A tryptophan in a surface loop is the most distinctive residue of this site on PhoE, a broad specificity phosphatase from Propionibacteriales. The binder is a nanobody. All structures and binding effects here are inferred by computation, and none has been observed in an experiment.

Target sequence, possibly a single domain: MTQMIHLVRHGRSAPDDARPAEEWPLHPDAGAGLTALRESGKLPVGARWFSSPEPKARATARALTGTSVGFVDGLREMTRPAQPWLGAQEWAALVRRCMSEPEVPAAPGWEAAAATADRVVGAVRRITDSCPDDDVVLVGHGTAWTLVVAALTRRPPDLQAWERLRMPDHCALRVDGEIAEIVSPWGAGEPVPDPS

Starting nanobody: QVQLQESGGGLVQAGGSLRVSCAASGRSVSTFSSAWFRQAPGKEREFLAAMNTRGSEEYGDSVRGRFTISRDYAKNSVDLQLDGLRPEDTAVYYCAAKVIRSNWHNPFIEIYWGQGTQVTVSS

Predicted starting complex, target first:
């Protein structure tokens, strides 16, 4: 018995340095990418939908489906308190370090990557076990999904794929028992919106 | 783009006060987070104070209670009031601006720095 798992990264967020990232909403310009994904044919008909409770993930799920969405706290992003005054390159280096040293928090207050993987993979497994005859769509976050794909395919985290993730993005996995196979990789078929 | 120019440094006696100012051009000070740092010779750059876009203030432990960050919207500047100065406060004082942008991959942060102003505290 095989099951299809569709992982969706949330749409473009609206960063706000006065709030933690988990509170950021979707960017006002996020709609075009979400419409493109919704109309792509990549999302299954009749699937069960679940989402991280973070605002940008909830709003992404609502933009992509009219069916009910289960909110699952375990699908939230890696806990990463804001780091004062780090530019984009330094921040990305912290993320790469956490994946290369998964037992060690990359910065004060961060989850270690292994802890994030245990939490998010556990949540995904509980979801799929609860509806084994259904395909599922799970809306969540880039680092969390990179760790899920790695764990389910029994490969190291794919840092190149992580760096190329889009907002939104989609990956489809076929699960047969405890091992999954990527059947639609990240980044397929989505046009790149212009940066603002 | 944001360009930053510090001013107001100089020589002051221990126990005295100075006000350093960071004039911003290219963007209103209301649209970016601001901070002050300092660096003495042979030492790492030290965080002093920051103000986010909503006006919330943060201070480093070594200066809490002595230094005060503020904005002057008319001059488009971020100022740091230095009170109770000590010889160990001698350093080049730097202003920084943090602008958060978003693209289709990720949010990203751009940080702009001024050239610094020297503060020297004599005993």

Residues are numbered sequentially along each chain, without an antibody numbering scheme. The tryptophan is the target's Trp85, surrounded by the nanobody's Ser33, Ala35, Phe37, Ala96, Lys98 and Ile111. Among the nanobody's binding loops, CDR1 and CDR2 reach the target's Asp16 and Asp17, while CDR3 stretches across to target Arg9, Arg12, Met167 and the proline-rich tail.

Every change is made in the nanobody, and each variant is built on and compared with the current lead, initially the starting design.

## Variant 1: positions 33, 34 and 54

What happens with arginine in place of Ser33 and glycine in place of Ser34, both in CDR1, plus leucine in place of Arg54 in CDR2?

Result: A large predicted loss, with no reliable binding pose. In the lead, Ser33 hydrogen-bonds to target Asp17, Ser34 grazes target Trp85, and Arg54 forms a salt bridge with target Asp16. Crowding at 33 or the removal of a polar partner for Asp16 could contribute, but the changes cannot be separated.

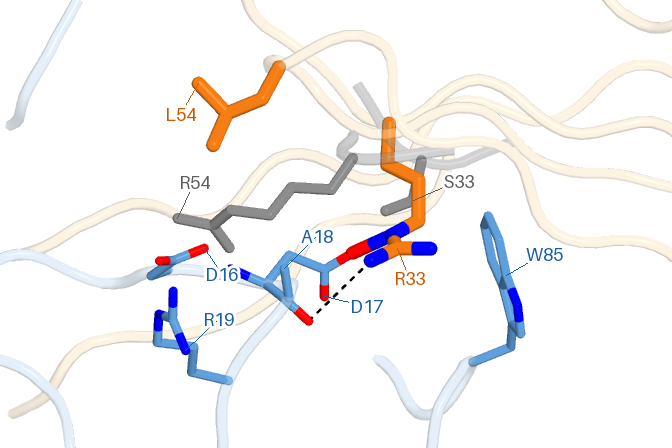
Arginine in place of Ser33 and leucine in place of Arg54 near target Asp16, Asp17 and Trp85, with old side chains gray, new ones orange and target residues blue. Here and below, any dashes link polar atoms that lie close in one sampled model; the text goes by what most predictions agree on, which may be fewer bonds.

## Variant 2: position 104

How does tyrosine fare in place of Trp104 in CDR3?

Result: Predicted affinity is essentially unchanged. Tryptophan lies against target Arg166, Val192 and Pro193, with a backbone hydrogen bond to target Met167. Tyrosine shifts toward the target's Pro193 and Asp194, bonding to the latter through its own backbone. Either aromatic ring seems acceptable. The lead stays.

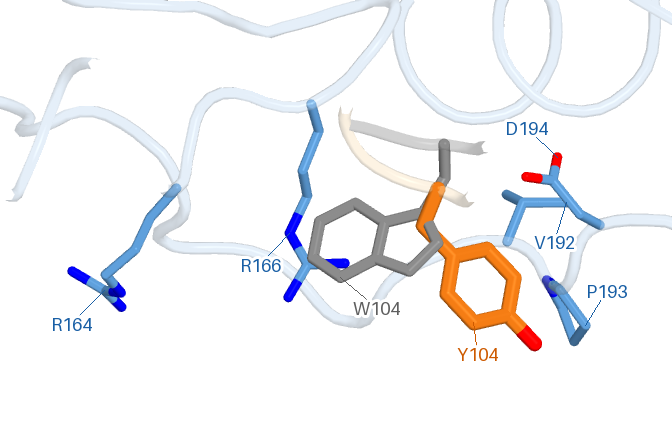
Tyrosine in place of Trp104, with target Arg166, Val192, Pro193 and Asp194.

## Variant 3: positions 54 and 111

What follows from glycine in place of Arg54 and proline in place of Ile111 in CDR3?

Result: This is a far poorer predicted binder, and its placement is uncertain. Glycine has no side chain to pair with target Asp16. Ile111 covers target Trp85, Leu86 and Gly87, and proline would both shorten that reach and constrain the backbone. Either change could be responsible.

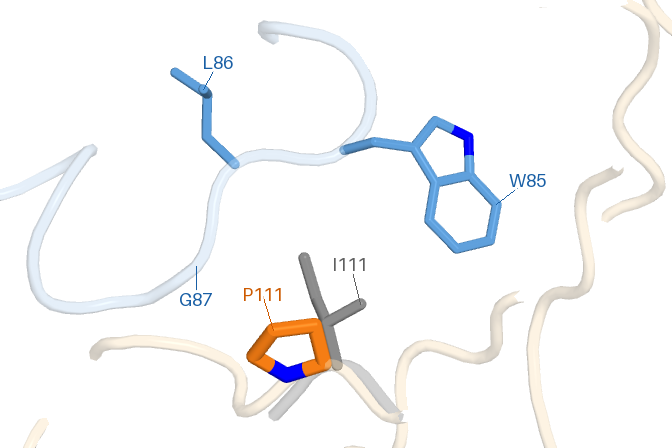
Proline in place of Ile111, laid onto the earlier pose, with target Trp85, Leu86 and Gly87.

## Variant 4: positions 98, 103 and 107

How does CDR3 respond to tyrosine in place of Lys98, tryptophan in place of Asn103 and glutamine in place of Pro107?

Result: The variant underperforms badly in silico and yields no dependable pose. In the lead, Lys98 rests on target Trp85, Asn103 on target Pro195, and Pro107 among target Pro15, Trp24 and Met167. The added rings may not fit, or polar glutamine may be ill suited to that nonpolar patch.

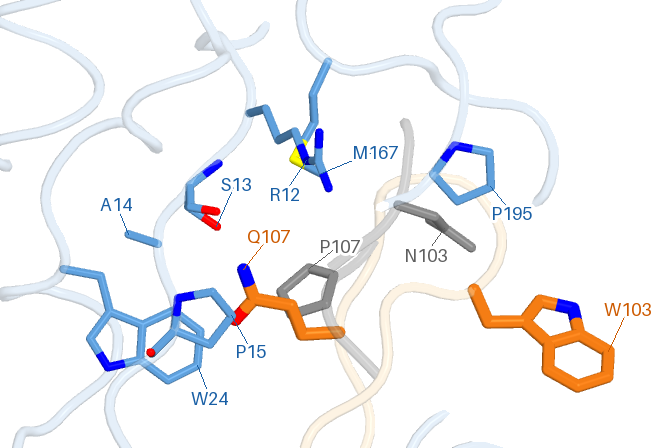
Tryptophan in place of Asn103 and glutamine in place of Pro107, overlaid on the earlier pose near target Pro15, Trp24, Met167 and Pro195.

## Variant 5: position 50

What does leucine do in place of Ala50 in CDR2?

Result: Predicted affinity decreases. Alanine only brushes target Trp85, whereas leucine presses against it, and the nanobody's Trp104 gains a hydrogen bond to the backbone of target Val192. These added contacts do not explain the loss. The space around Trp85 may already be adequately filled, so the lead keeps alanine.

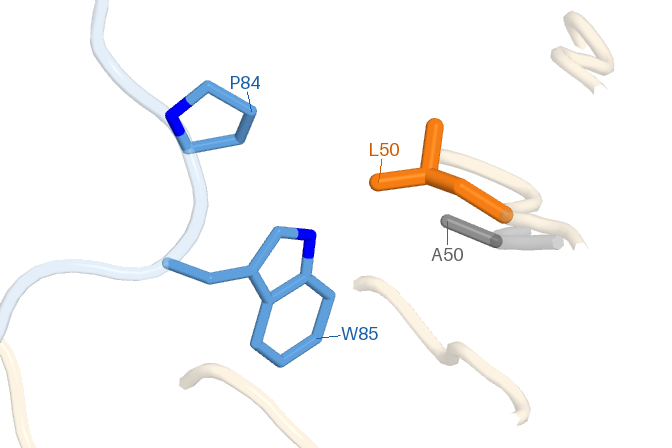
Leucine in place of Ala50, beside target Pro84 and Trp85.

## Variant 6: positions 98 and 102

What comes of leucine in place of Lys98 and aspartate in place of Ser102, both in CDR3?

Result: Predicted affinity falls steeply, and no trustworthy pose emerges. Ser102 hydrogen-bonds to target Arg12 through both side chain and backbone. Aspartate might seem a natural partner for arginine, but it needs more room and is costly to bury. Leucine also removes the positive charge beside target Trp85, so the cause remains open.

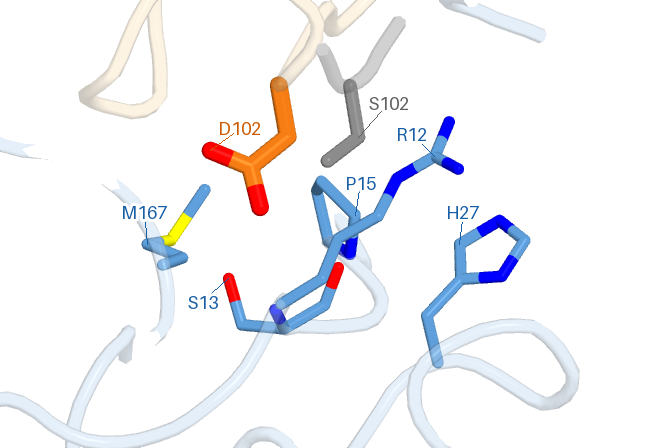
Aspartate in place of Ser102, superimposed on the earlier pose, with target Arg12, Ser13 and Pro15.

## Variant 7: positions 96, 98 and 106

What is the effect in CDR3 of isoleucine in place of Ala96, isoleucine in place of Lys98 and glutamine in place of Asn106?

Result: Another large predicted loss, without a settled pose. Ala96 and Lys98 both touch target Trp85, where branched isoleucines could crowd the ring. Asn106 hydrogen-bonds to target Arg9, and the longer glutamine could misplace that amide. None of these explanations is tested alone.

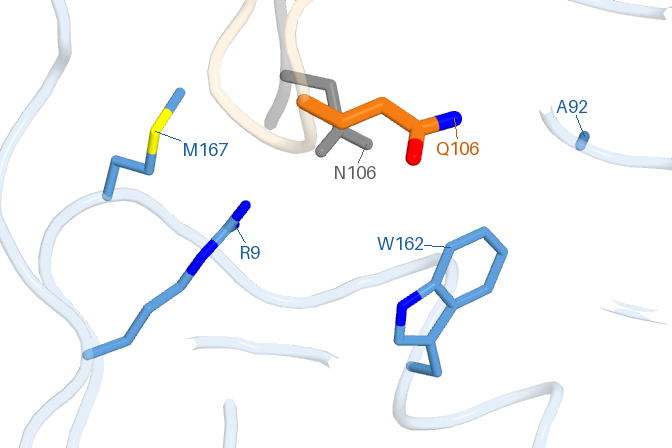
Glutamine in place of Asn106, with target Arg9, Trp162 and Met167.

## Variant 8: position 103

How does aspartate compare in place of Asn103 in CDR3?

Result: The variant performs about as well in silico. Asparagine leans on target Pro195, while the similarly shaped aspartate only skims target Arg12, Met167 and Pro195. Its new charge forms no salt bridge, and the Pro195 contact seems to count for little. The lead is unchanged.

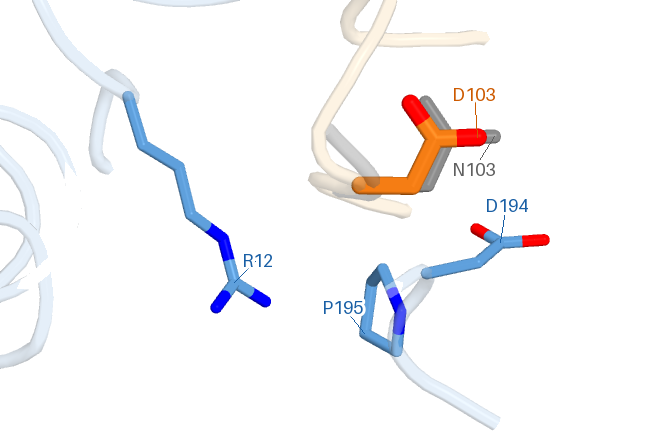
Aspartate in place of Asn103, near target Arg12, Asp194 and Pro195.

## Variant 9: positions 96, 102 and 103

What happens in CDR3 with glycine in place of Ala96, asparagine in place of Ser102 and glutamate in place of Asn103?

Result: The variant is a poorer predicted binder. Gly96 hardly reaches target Trp85, and Glu103 leaves target Pro195. Asn102 trades serine's hydrogen bonds with target Arg12 for one to the backbone of target Ser13. The nanobody's Trp104 also loses its backbone bond to target Met167, suggesting that the changes together loosen the loop's fit.

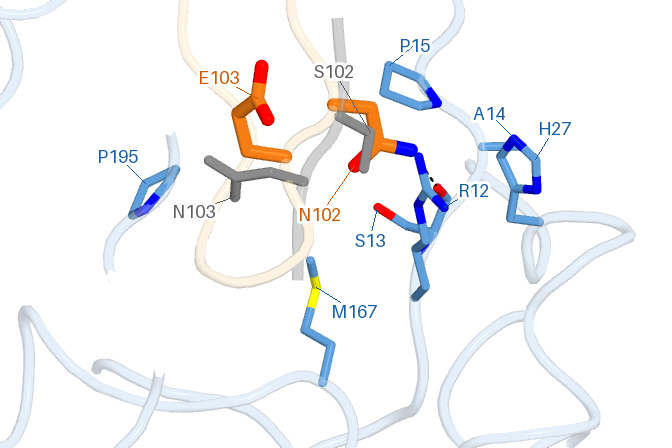
Asparagine in place of Ser102 and glutamate in place of Asn103, with target Arg12, Ser13, Met167 and Pro195.

## Variant 10: position 33

What does glycine in place of Ser33 do in CDR1?

Result: There is no appreciable predicted change, and the lead stands. Glycine gives up serine's hydrogen bond to target Asp17 and most of its contact with target Trp85. The hydroxyl appears dispensable, perhaps because bonding to Asp17 gains little over bonding to water.

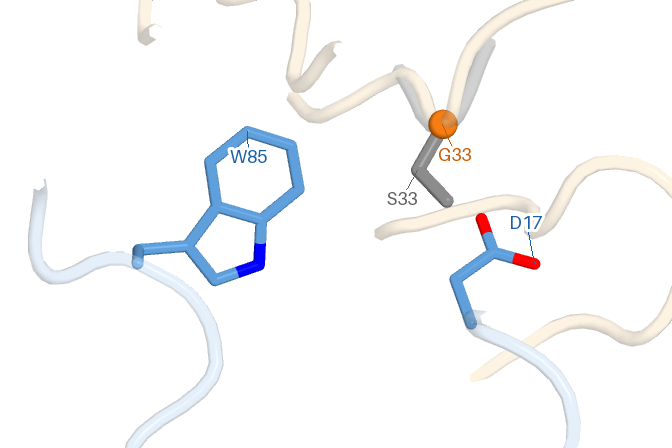
Glycine in place of Ser33, between target Asp17 and Trp85.

## Variant 11: positions 98 and 104

How does CDR3 fare with arginine in place of Lys98 and tyrosine in place of Trp104?

Result: The variant outperforms the lead in silico and becomes the current lead, carrying both changes forward. Arginine keeps lysine's contact with target Trp85, reaches target Pro84 and adds a salt bridge to target Asp17, although the nanobody's Thr53 loses its bond to that aspartate. Tyr104 lies along target Val192, Pro193 and Asp194 and retains the backbone bond to target Met167.

Because tyrosine alone was neutral, arginine is the likely source of the gain. Its long side chain and flat, charged tip can serve a ring and a carboxylate at once.

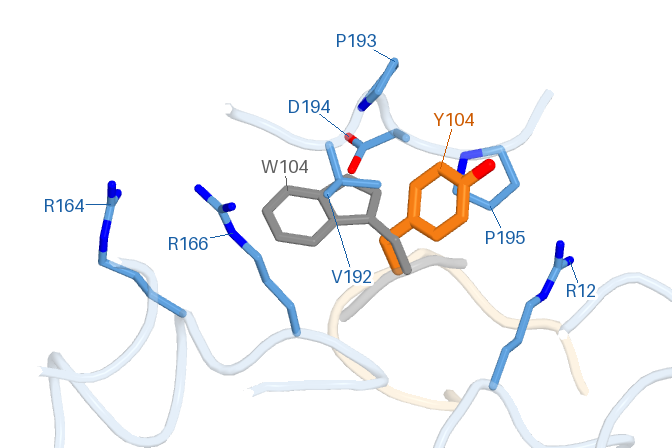
Tyrosine in place of Trp104, alongside target Val192, Pro193 and Asp194.

## Variant 12: positions 50, 109 and 111

What follows from leucine in place of Ala50 in CDR2, with leucine in place of Ile109 and tyrosine in place of Ile111 in CDR3?

Result: Predicted affinity decreases sharply, and the model cannot place the nanobody reliably. In the lead, Ile109 shares a backbone hydrogen bond with target Ala88, and Ile111 covers target Trp85 through Gly87. Leu50 was already unfavorable alone, and tyrosine may add further crowding around Trp85.

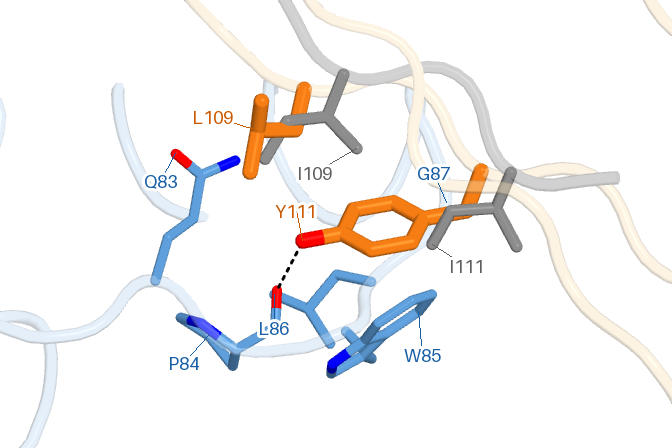
Leucine in place of Ile109 and tyrosine in place of Ile111, with target residues Gln83 through Gly87.

## Variant 13: positions 33 and 111

What comes of leucine in place of Ser33 in CDR1 and valine in place of Ile111 in CDR3?

Result: The pair underperforms in silico. Leucine replaces the hydrogen bond to target Asp17 with nonpolar bulk against that charge and target Trp85. The shorter valine still touches Trp85 but releases target Leu86 and Gly87. Either could cost more than is recovered by new contacts from the nanobody's Ile100 and Pro107.

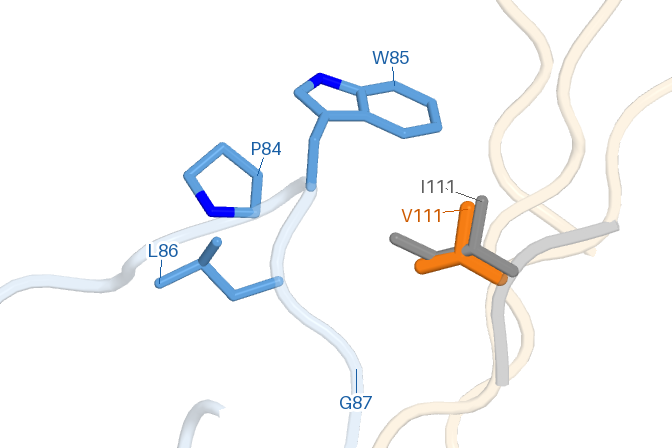
Valine in place of Ile111, with target Trp85, Leu86 and Gly87.

## Variant 14: position 107

How does valine behave in place of Pro107 in CDR3?

Result: A predicted gain, so Val107 joins the current lead. Proline touches target Pro15 and Trp24, while valine here touches only Trp24. The nanobody's Ser102 regains hydrogen bonds to target Arg12, but its His105 loses bonds to the backbone of target Arg164 and Leu165, and its Asn106 lets go of target Arg9.

This mixed exchange does not clearly explain the gain. Valine may let the loop settle more freely while staying nonpolar.

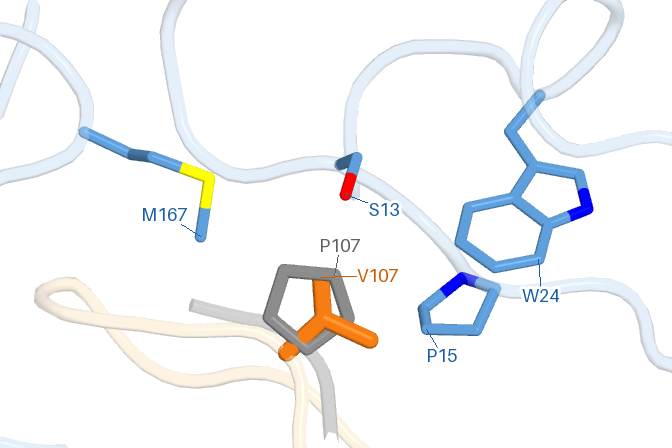
Valine in place of Pro107, near target Pro15, Trp24 and Met167.

## Variant 15: positions 101 and 104

What is the effect in CDR3 of proline in place of Arg101 and leucine in place of Tyr104?

Result: The variant is a much poorer predicted binder. Arg101 only grazes target Pro15, and proline makes no lasting contact. Tyr104 spans target Arg12 and Val192 through Pro195 and bonds to the backbone of target Asp29 and Met167, whereas leucine merely brushes Met167. Losing the ring is a plausible cause, though proline may also distort the loop.

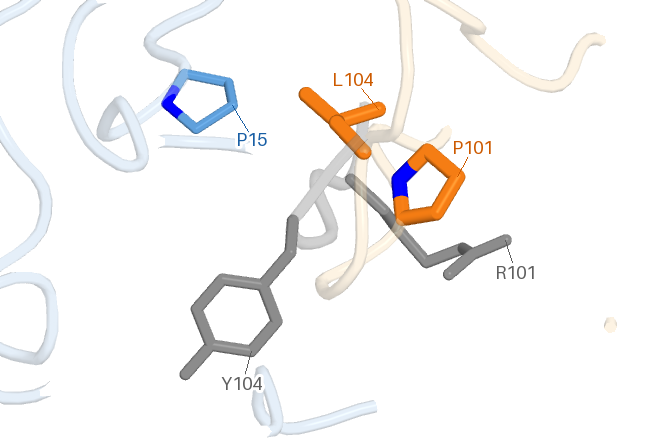
Proline in place of Arg101 and leucine in place of Tyr104, with the earlier nanobody laid onto the new pose near target Pro15.

## Variant 16: position 35

What does isoleucine do in place of Ala35 in CDR1?

Result: This single change brings a large predicted loss. Both side chains touch target Trp85, but with isoleucine present the nanobody's Ala96 no longer does. The branched side chain probably keeps the tryptophan from seating fully. The lead retains alanine.

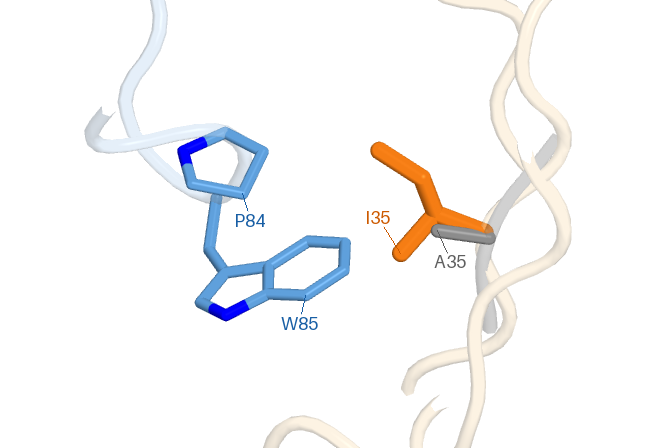
Isoleucine in place of Ala35, beside target Pro84 and Trp85.

## Variant 17: positions 33, 54 and 109

What happens with alanine in place of Ser33 in CDR1, histidine in place of Arg54 in CDR2 and asparagine in place of Ile109 in CDR3?

Result: Predicted affinity increases, and all three changes enter the current lead. Ala33 drops the bond to target Asp17 but stays against target Trp85, while the nanobody's Thr53 bonds to Asp17 again. His54 hydrogen-bonds to target Asp16 instead of forming a salt bridge, and removes arginine's positive charge from beside target Arg19.

Asn109 keeps the backbone bond to target Ala88 and exchanges isoleucine's contact with target Gly87 for hydrogen bonds to the backbone of target Pro84 and Leu86. An amide suits such exposed backbone, but no single change can be credited.

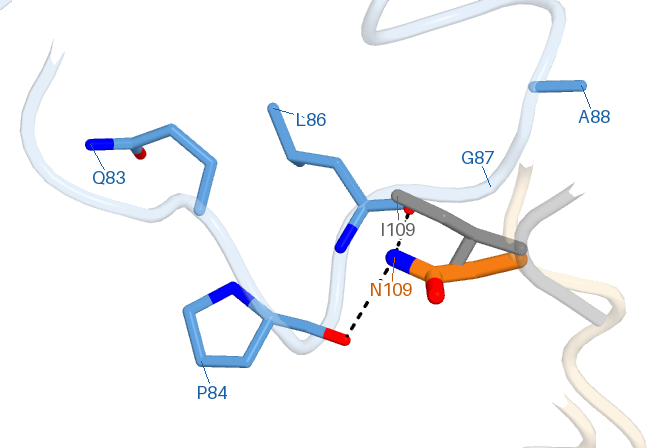
Asparagine in place of Ile109, with target Pro84, Leu86, Gly87 and Ala88.

## Variant 18: position 53

How does tyrosine compare in place of Thr53 in CDR2?

Result: Predicted affinity holds about level, so threonine stays. Thr53 hydrogen-bonds to target Asp17 through side chain and backbone. Tyrosine simply rests against it, and the nanobody's His54 loses its bond to target Asp16. The contacts do not explain why this costs so little.

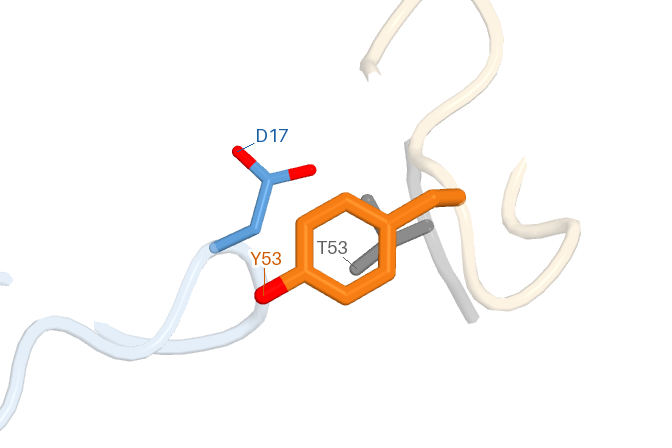
Tyrosine in place of Thr53, next to target Asp17.

## The final design

The best design overall is variant 17, a far better predicted binder than the start, with a confidently modelled interface. It carries Ala33, His54, Arg98, Tyr104, Val107 and Asn109.

Final nanobody: QVQLQESGGGLVQAGGSLRVSCAASGRSVSTFASAWFRQAPGKEREFLAAMNTHGSEEYGDSVRGRFTISRDYAKNSVDLQLDGLRPEDTAVYYCAARVIRSNYHNVFNEIYWGQGTQVTVSS

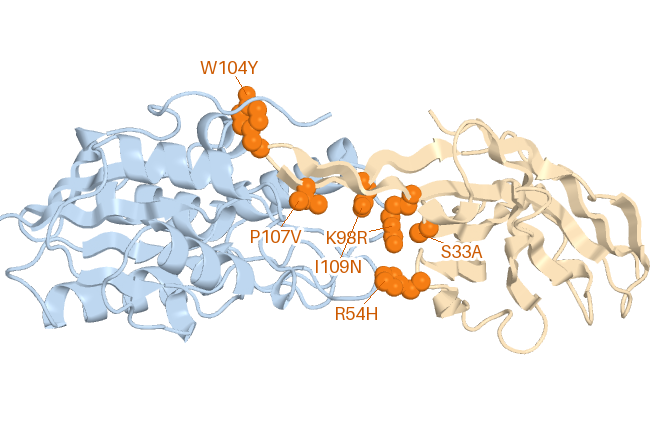
The final complex, with the target pale blue, the nanobody pale orange and side chains that differ from the start as orange spheres.

## What the predictions favor

Target Trp85 appears to want a snug pocket, lined by the nanobody's Ala33, Ala35, Phe37, Ala96, Arg98 and Ile111. The predictions favor small residues at 35 and 50, and probably at 33. Arginine at 98 links this pocket to target Asp17.

Along CDR3, the favored design has serine at 102 for target Arg12, an aromatic ring at 104 for the target's tail, and histidine at 105 bonding to the backbone of target Arg164 and Leu165. Compact, nonpolar valine at 107 suits target Trp24. Asparagine at 109 for the Trp85 loop's backbone and histidine at 54 for target Asp16 are supported only as part of a combination. Positions 53 and 103 tolerate the single substitutions tried.

The clearest thing to avoid is extra bulk at 35 or 50, even when it adds contact with Trp85. Evidence from combined changes also cautions against uncharged residues at 98, larger ones at 102, a nonaromatic one at 104 and replacing Ile111.